# Designing an antibody Fv against a Berkelbacteria thioredoxin

The target is a thioredoxin from a Berkelbacteria bacterium, one of a family of small proteins that exchange disulfides through a WCGPC motif.

Target sequence: MSHVTSVTDAEFSTKVLEASKTKPVVVDFWAEWCGPCVAMAPTLEAVSAQFSDQVSFYKHNVDEQPLSPQQYSVMSIPTLIFFKNGLPASQLVGLVEKETLIKQVEQLIG

The site runs from the loop residues E32, W33 and C34 into a helix bearing G35, P36, V38, A39, M40 and T43. Beside it lie D63 and the stretch from G94 to E99, giving a largely nonpolar patch with acidic edges.

Starting design: VH: QVQLVQSGSELKKPGASVRISCKASGYTFDKNFINWVRQAPGQGLEWMGWIFVKKAKTTYAQAFTGRFVFSLDTSVNTAYLQINSLEAGDTAVYYCARSDEEAGLAIIYWGQGTLVTVSS VL: QSALTQPPSASGSPGQSVTISCTGTSSEVKSLDYVSWYQQHPGSAPKLIIYEVSKRPSGVPDRFSGSKSGNTASLTVSGLQAEDEADYYCSSIGRNNNLVFGGGTKLTVL

A model of the two together, with the target as the first chain:
């Protein structure tokens, strides 16, 4: 079972913003044509599985769902935005290493 | 069984054009990238770029943003590399190769290569 | 010049282990988490032997292993056999969302 599921613009307020008030949420802004986005997917799945009890992970397709990327000023992909308490708390822009992602998730929790 | 079968070798004069075909079979020609990789005689591998098949969206390595054109014909599951205004330095084996998310964009399926020789 | 630097040659005797390095510069390679290794015999297309640093595709013997430390990825061929004589290339994803190959290493089995 994948621990990184899709989230749409319509679902964003509920599944990301409101949900992050009780359990932090990470959103991967991506597109199918983005090579680095596709390369990062296995890393994101592994990390999401490791932290599934503590953090929720979503992916947001910027081609199909353009409103949330615009609202959060996502200028390039991949971009990971980390949400806590209903607000963006941090972000990682570009391709990231697994160790860096883990450290950022640990900071988000703690 | 995934296969990528390329067109045969070509002998060309400088200034001519060549089009190399790469026919895919054994999978859905859809949500993957077809890479083009050049290898000049006695040299290493050189990534030329890729095309994302579903949307025909191309990315070229900087050195290949001119005379080199990637294209598709999805009705026959075929990718193409066209090289215009051939130069002697274009003499190489050209590979098409598939990558997708299952191997983190690693290139698991390779065509057999097409030798293009450019001589006057 | 290549963003991934490999030694031009390596050698070992049958039964020994050989390690081939692949060193990236921070200006051209964003992460070594996505390093792949390819084996190429003369006259043949390259064959994927390692992806995502240390994973082996089905059918690749476990005497091929990969690792990374800092800016260097490594391919180790243990129990060296005559058929391992080939060119070996590393690759990764560069900062411009492109794949890059190392310059290649010719492995000779003595």
């Amino acid at each position: 079972m994948s621990h990184v599921t899709s989230v749409t613009d319509a679902e964003f307020s509920t599944k990301v913003l409101e949900a992050s008030k009780t359990k932090p949420v990470v959103v991967d802004f991506w597109a199918e044509w983005c090579g680095p986005c596709v390369a990062m997917a296995p890393t994101l799945e592994a990390v999401s599985a490791q932290f599934s009890d503590q953090v929720s992970f979503y992916k947001h397709n910027v081609d199909e769902q353009p409103l949330s990327p615009q609202q959060y000023s996502v200028m390039s992909i991949p971009t990971l935005i980390f949400f806590k308490n209903g607000l963006p708390a941090s972000q990682l822009v570009g391709l990231v290493e697994k160790e860096t992602l883990i450290k950022q998730v640990e900071q988000l929790i703690g | 069984q995934v296969q990528l079968v390329q067109s045969g070798s070509e002998l060309k004069k400088p200034g001519a054009s060549v089009r190399i075909s790469c026919k895919a079979s054994g999978y859905t020609f859809d949500k993957n990238f077809i890479n083009w990789v050049r290898q000049a005689p006695g040299q290493g591998l050189e990534w030329m770029g890729w095309i994302f098949v579903k949307k025909a969206k191309t990315t070229y390595a900087q050195a290949f943003t001119g005379r080199f054109v990637f294209s598709l014909d999805t009705s026959v599951n075929t990718a193409y590399l066209q090289i215009n205004s051939l130069e002697a330095g274009d003499t190489a084996v050209y590979y098409c190769a598939r990558s997708d998310e299952e191997a983190g964009l690693a290139i698991i399926y390779w065509g057999q290569g097409t030798l293009v020789t450019v001589s006057s | 010049q290549s963003a991934l630097t490999q030694p031009p040659s390596a050698s070992g005797s049958p039964g020994q282990s050989v390690t081939i390095s692949c060193t990236g510069t921070s200006s051209e390679v964003k992460s070594l988490d996505y390093v792949s290794w390819y084996q190429q015999h003369p006259g043949s297309a390259p064959k994927l032997i390692i992806y995502e640093v240390s994973k082996r595709p089905s059918g690749v013997p476990d005497r091929f292993s990969g690792s990374k430390s800092g800016n260097t990825a490594s391919l180790t061929v243990s129990g060296l056999q005559a058929e391992d004589e080939a060119d070996y290339y590393c690759s990764s994803i560069g900062r411009n969302n492109n794949l890059v190959f190392g310059g290649g290493t010719k492995l000779t089995v003595l």

HC and LC mark the binder's heavy and light chains, each numbered sequentially, and unprefixed residues belong to the target. Initially, HC aromatics gather around W33 and G35, HC lysines pair with E32 and D63, and the LC covers P36, A39, M40 and L95 to K98. All structures and outcomes here come from computer modelling of the interface, with nothing measured.

## HC F33L and HC F52D

Swapping F to L at HC position 33 and F to D at HC position 52 greatly reduces predicted binding. The original rings lie against W33, with HC F33 also covering G35 and V38, and HC F52 meeting E32. The mutant cannot be placed reliably. Losing aromatic surface and putting an acid near E32 are both plausible causes.

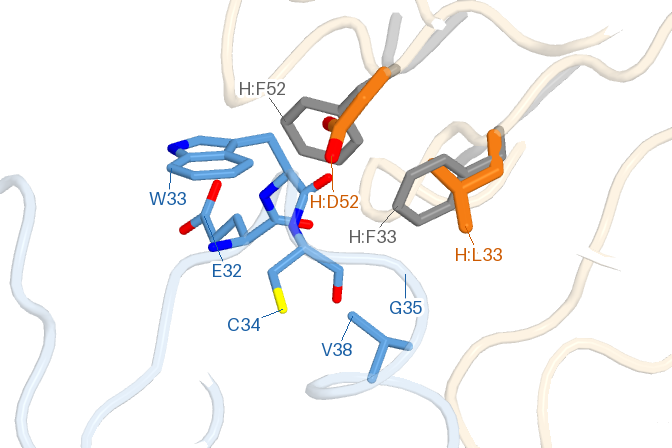
HC F33L and HC F52D are overlaid on the earlier pose near E32, W33, G35 and V38, with old side chains gray, new ones orange and target residues blue. Here and below, any dashes link polar atoms that lie close in one sampled model; the description keeps to bonds found in a majority of the models.

## HC K54N and LC S31R

With K to N at HC position 54 and S to R at LC position 31, predicted binding is essentially unchanged. The HC K54 salt bridge to E32 dwindles to a faint contact, while LC R31 rests against L95 instead of E97, and LC I93 picks up A39. Either the bridge matters little or the gains offset it. Neither swap is kept.

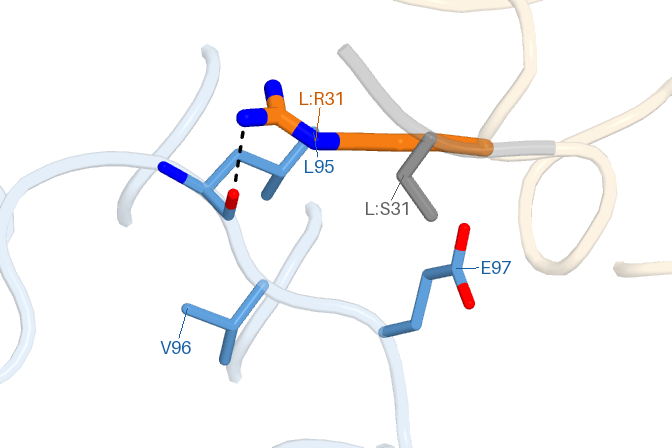
LC S31R is shown with L95, V96 and E97.

## LC L32F and LC Y34I

This mutant, L to F at LC position 32 plus Y to I at LC position 34, ranks lower. LC L32 only grazes E97, but LC Y34 lies across A39, M40 and L95 and hydrogen-bonds to the V96 backbone. Isoleucine lacks both that reach and the hydroxyl, though the mutant's pose is uncertain and either swap could be responsible.

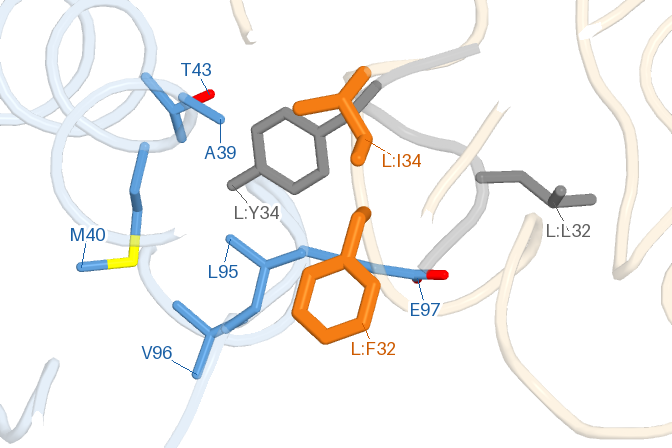
LC Y34I and LC L32F are overlaid on the earlier pose near A39, M40, T43 and L95 to E97.

## LC L32S

On its own, L to S at LC position 32 reduces predicted binding. No dependable pose emerges, which the leucine's marginal contact with E97 hardly explains. Its nonpolar bulk may instead support the first LC binding loop, which carries LC Y34.

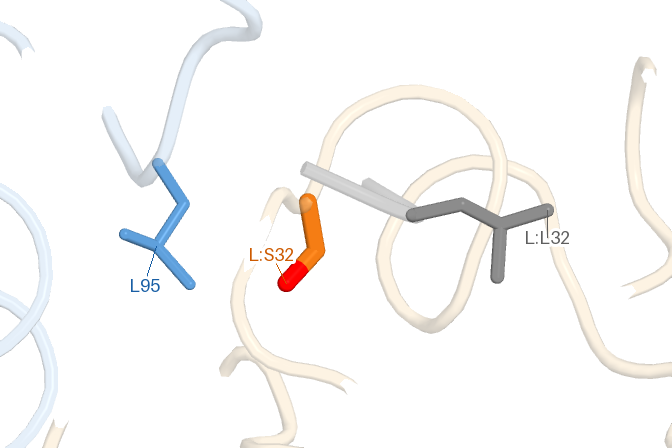
LC L32S is shown beside L95.

## LC L32Y

The mutant with L to Y at LC position 32 ranks far lower. Again the binder's placement is unresolved. Since both a small residue and a large ring do worse, the loop may need leucine's particular shape.

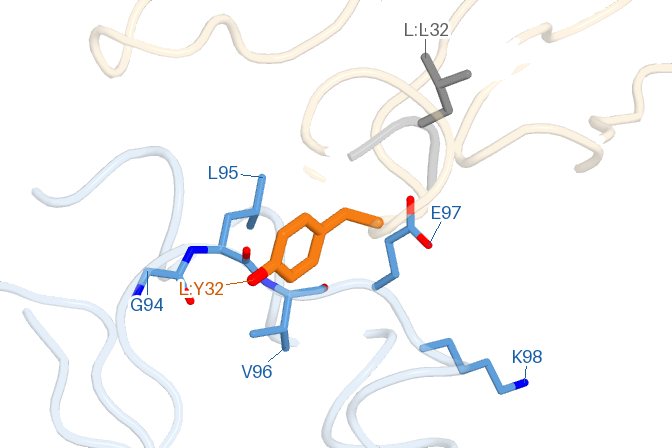
LC L32Y is overlaid on the earlier pose beside G94 to K98.

## LC R95N

Predicted binding improves with R to N at LC position 95. Neither side chain keeps a consistent target contact here, so the effect is probably indirect. The LC L32 backbone gains a hydrogen bond to E97, and LC Y34 trades its bond to the V96 backbone for one to T43. This mutant becomes the running best.

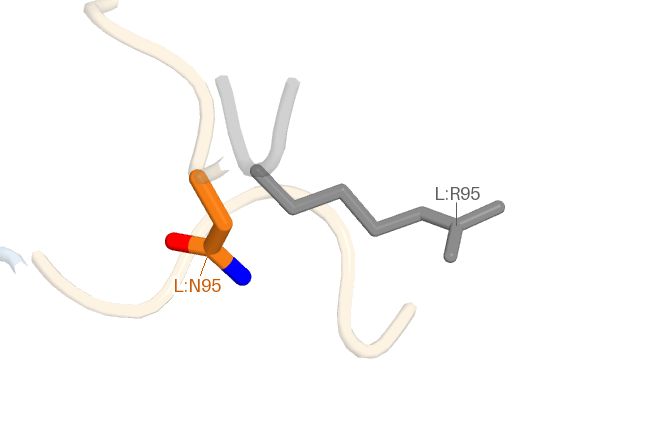
LC R95N is shown with no target residue close enough to draw.

## HC F33Y and LC D33N

Combining F to Y at HC position 33 with D to N at LC position 33 sharply reduces predicted binding. The tyrosine hydrogen-bonds to the G35 backbone but no longer contacts W33. LC N33 removes a like-charge pairing with E97, yet loses the aspartate's bond to the K98 backbone. HC K55 also switches from D63 to E32, and LC Y34 releases T43. The lost contacts seem to outweigh the new bond and the charge relief.

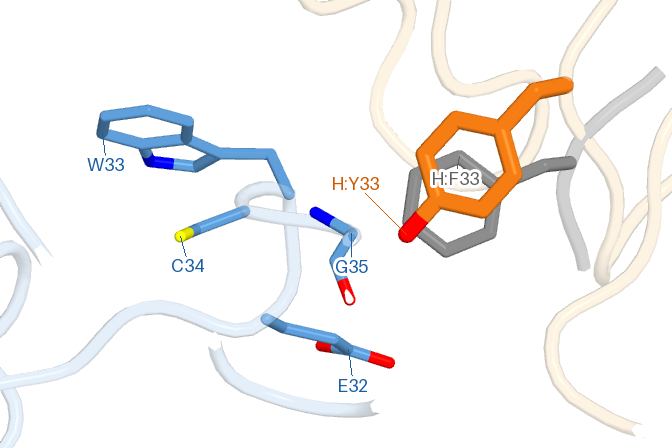
HC F33Y is shown with E32, W33, C34 and G35.

## HC E101N and LC I93V

The pair E to N at HC position 101 and I to V at LC position 93 ranks higher. HC N101 keeps the contact with V38 while shedding a negative charge, which may suit this acid-edged site. The smaller LC V93 retains P36 and L95 and adds A39. LC Y34 gains M40 and the V96 backbone, while HC K54 loses some contact with E32. The credit cannot be divided, and both swaps join the running best.

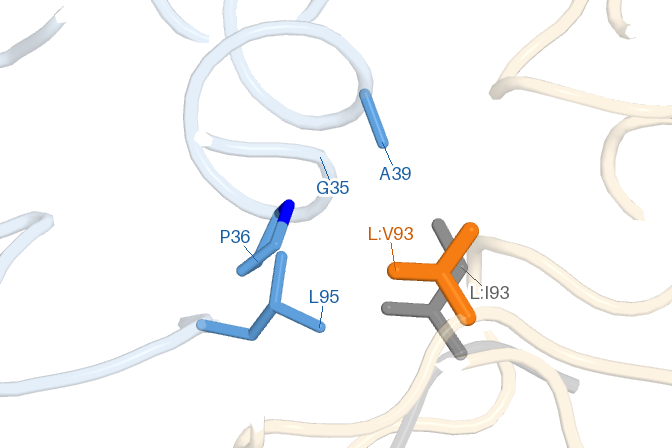
LC I93V is shown with G35, P36, A39 and L95.

## LC N97T

Changing N to T at LC position 97 causes a large drop in predicted binding. The asparagine hydrogen-bonds to the G35 backbone and sits against P36, whereas threonine holds neither contact. HC F33 also slips off G35. The shorter, branched side chain probably cannot reach the backbone at the start of the helix.

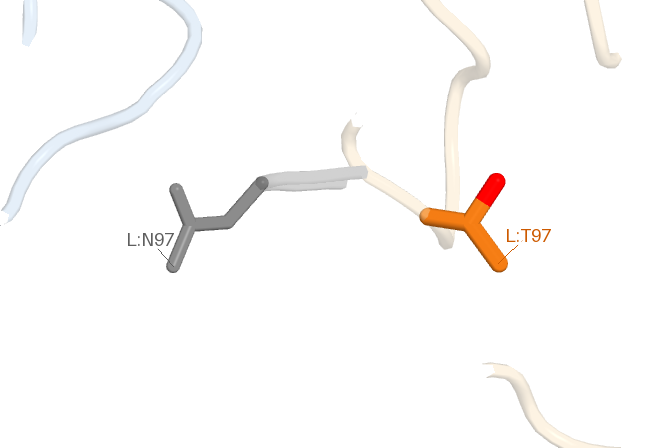
LC N97T is shown with the old binder overlaid on the new pose and no target residue near enough to draw.

## HC L105N and LC Y34H

With L to N at HC position 105 and Y to H at LC position 34, the mutant ranks much lower. HC N105 exchanges nonpolar contact with G35 and V38 for a hydrogen bond to the G35 backbone. LC H34 still meets A39 and bonds to its backbone, but gives up M40, L95 and the V96 bond. New hydrogen bonds appear to be poor compensation for uncovering nonpolar surface, though neither swap is tested alone.

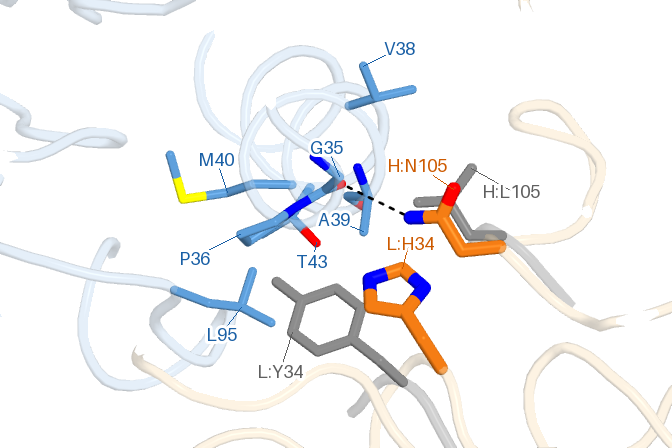
LC Y34H and HC L105N are shown with G35, P36, V38, A39, M40, T43 and L95.

## LC K30G and LC V53A

Swapping K to G at LC position 30 and V to A at LC position 53 improves predicted binding. The lysine only brushes the target's V93, L95 and E97, and glycine just skims L95. LC position 53 has no lasting target contact either way. LC N97, however, gains a hydrogen bond to the W33 backbone, so the smaller residues may let the loops settle differently. Both are carried into the running best.

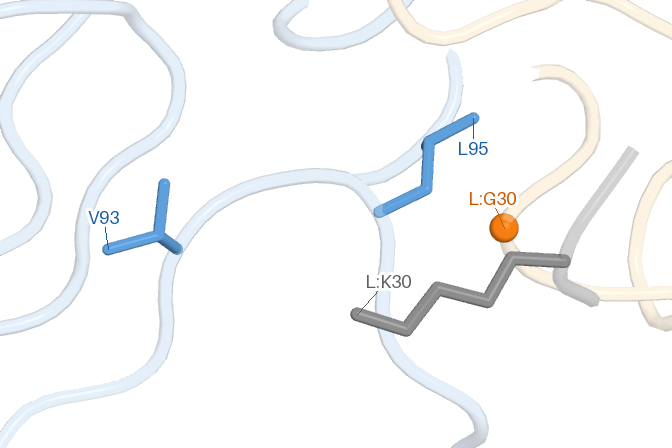
LC K30G is shown with the target's V93 and L95.

## HC D30T and HC N32H

D to T at HC position 30 with N to H at HC position 32 leaves predicted binding about the same. Neither position engages the target consistently, before or after. The HC K55 salt bridge to D63 disappears without evident cost, suggesting it is secondary. The running best stands.

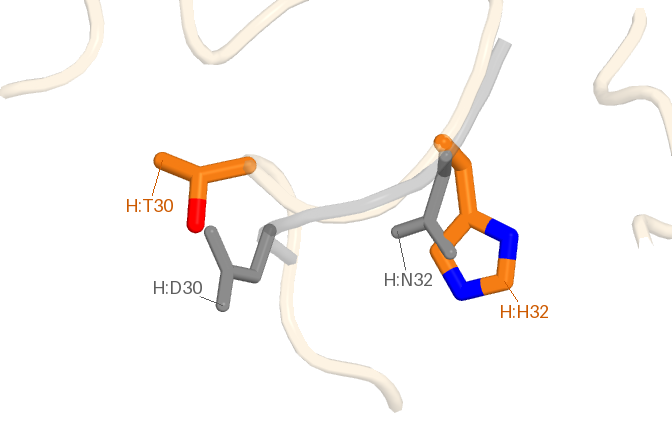
HC D30T and HC N32H are shown with no target residue in drawing range.

## HC K31F and LC L32F

The mutant carrying K to F at HC position 31 and L to F at LC position 32 ranks far lower. In the running best, these residues make only glancing contact with E32 and E97, respectively, and the mutant has no trustworthy pose. The result fits a preference for LC L32, but replacing a lysine near an acid may contribute too.

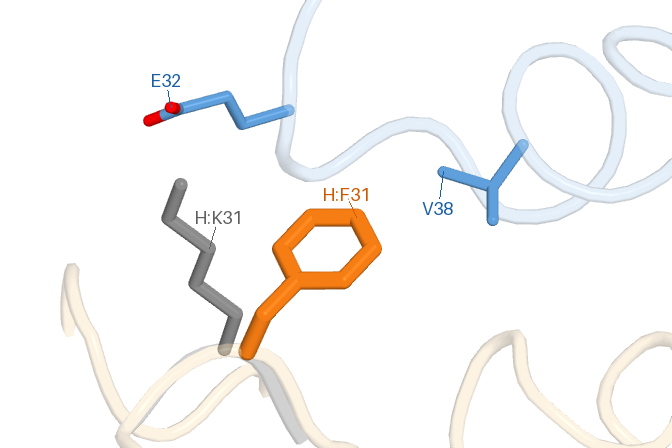
HC K31F is shown with E32 and V38.

## HC S99T

Predicted binding is reduced by S to T at HC position 99. Neither residue holds a target contact, and the only change is that LC V93 gains contact with L95, so the contacts do not explain the loss. The extra methyl might crowd the base of the third HC loop.

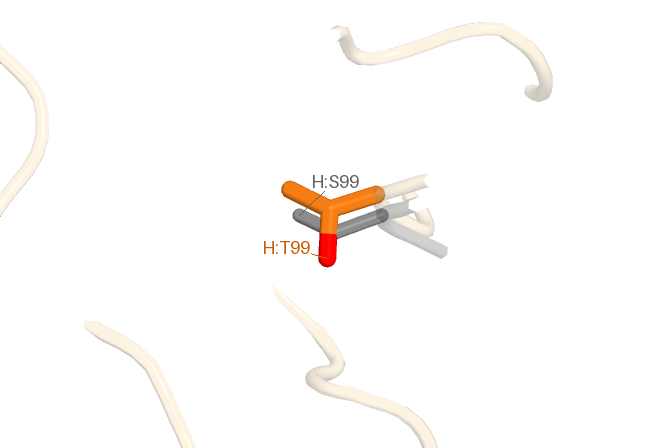
HC S99T is shown with no target residue nearby.

## HC N101L

Replacing N with L at HC position 101 ranks the mutant much lower. Both side chains meet V38, and LC V93 again gains L95, leaving no obvious cause among the contacts. Glutamate and asparagine both appear in higher-ranking designs, so this position may need a polar group despite its nonpolar neighbor.

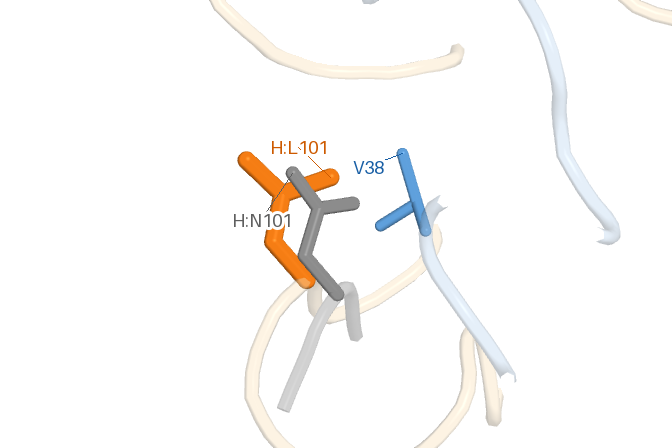
HC N101L is shown beside V38.

## The final design

The overall best is the mutant that added LC K30G and LC V53A, and it also carries LC R95N, LC I93V and HC E101N. It ranks far above the start, with a confidently predicted interface in which LC N95 now hydrogen-bonds to the backbone of the target's L95.

Final sequence: VH: QVQLVQSGSELKKPGASVRISCKASGYTFDKNFINWVRQAPGQGLEWMGWIFVKKAKTTYAQAFTGRFVFSLDTSVNTAYLQINSLEAGDTAVYYCARSDNEAGLAIIYWGQGTLVTVSS VL: QSALTQPPSASGSPGQSVTISCTGTSSEVGSLDYVSWYQQHPGSAPKLIIYEASKRPSGVPDRFSGSKSGNTASLTVSGLQAEDEADYYCSSVGNNNNLVFGGGTKLTVL

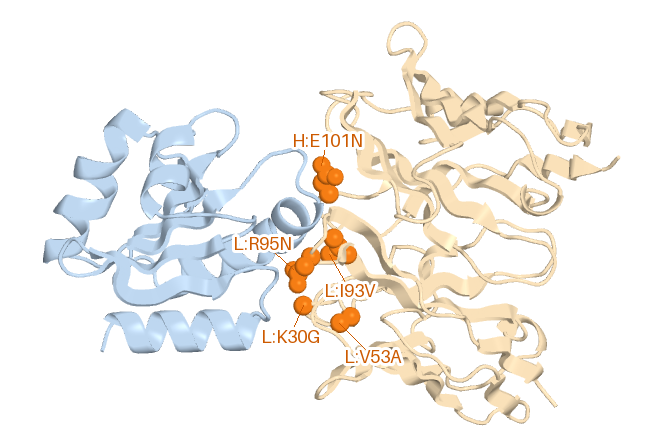
The final complex shows the target in pale blue, the binder in pale orange and side chains that differ from the start as orange spheres.

## What this target wants

The predictions favor nonpolar cover over the central patch: phenylalanines at HC 33 and HC 52 against W33, leucine at HC 105 over G35 and V38, and tyrosine at LC 34 across A39, M40 and L95. HC W50 at G35 and LC V93 at P36 complete that cover. Most of this evidence comes from paired swaps, and HC W50 is never varied.

Single swaps support asparagine at LC 97, which bonds to the W33 and G35 backbone, and at HC 101 and LC 95. They also favor keeping LC L32 and HC S99, despite little direct contact. The HC K54 and HC K55 salt bridges look less important.

The modelled results argue against trading nonpolar cover for new hydrogen bonds, resizing LC L32, or putting leucine at HC 101. They also caution against removing LC D33 just because it sits near E97, since it bonds to the K98 backbone.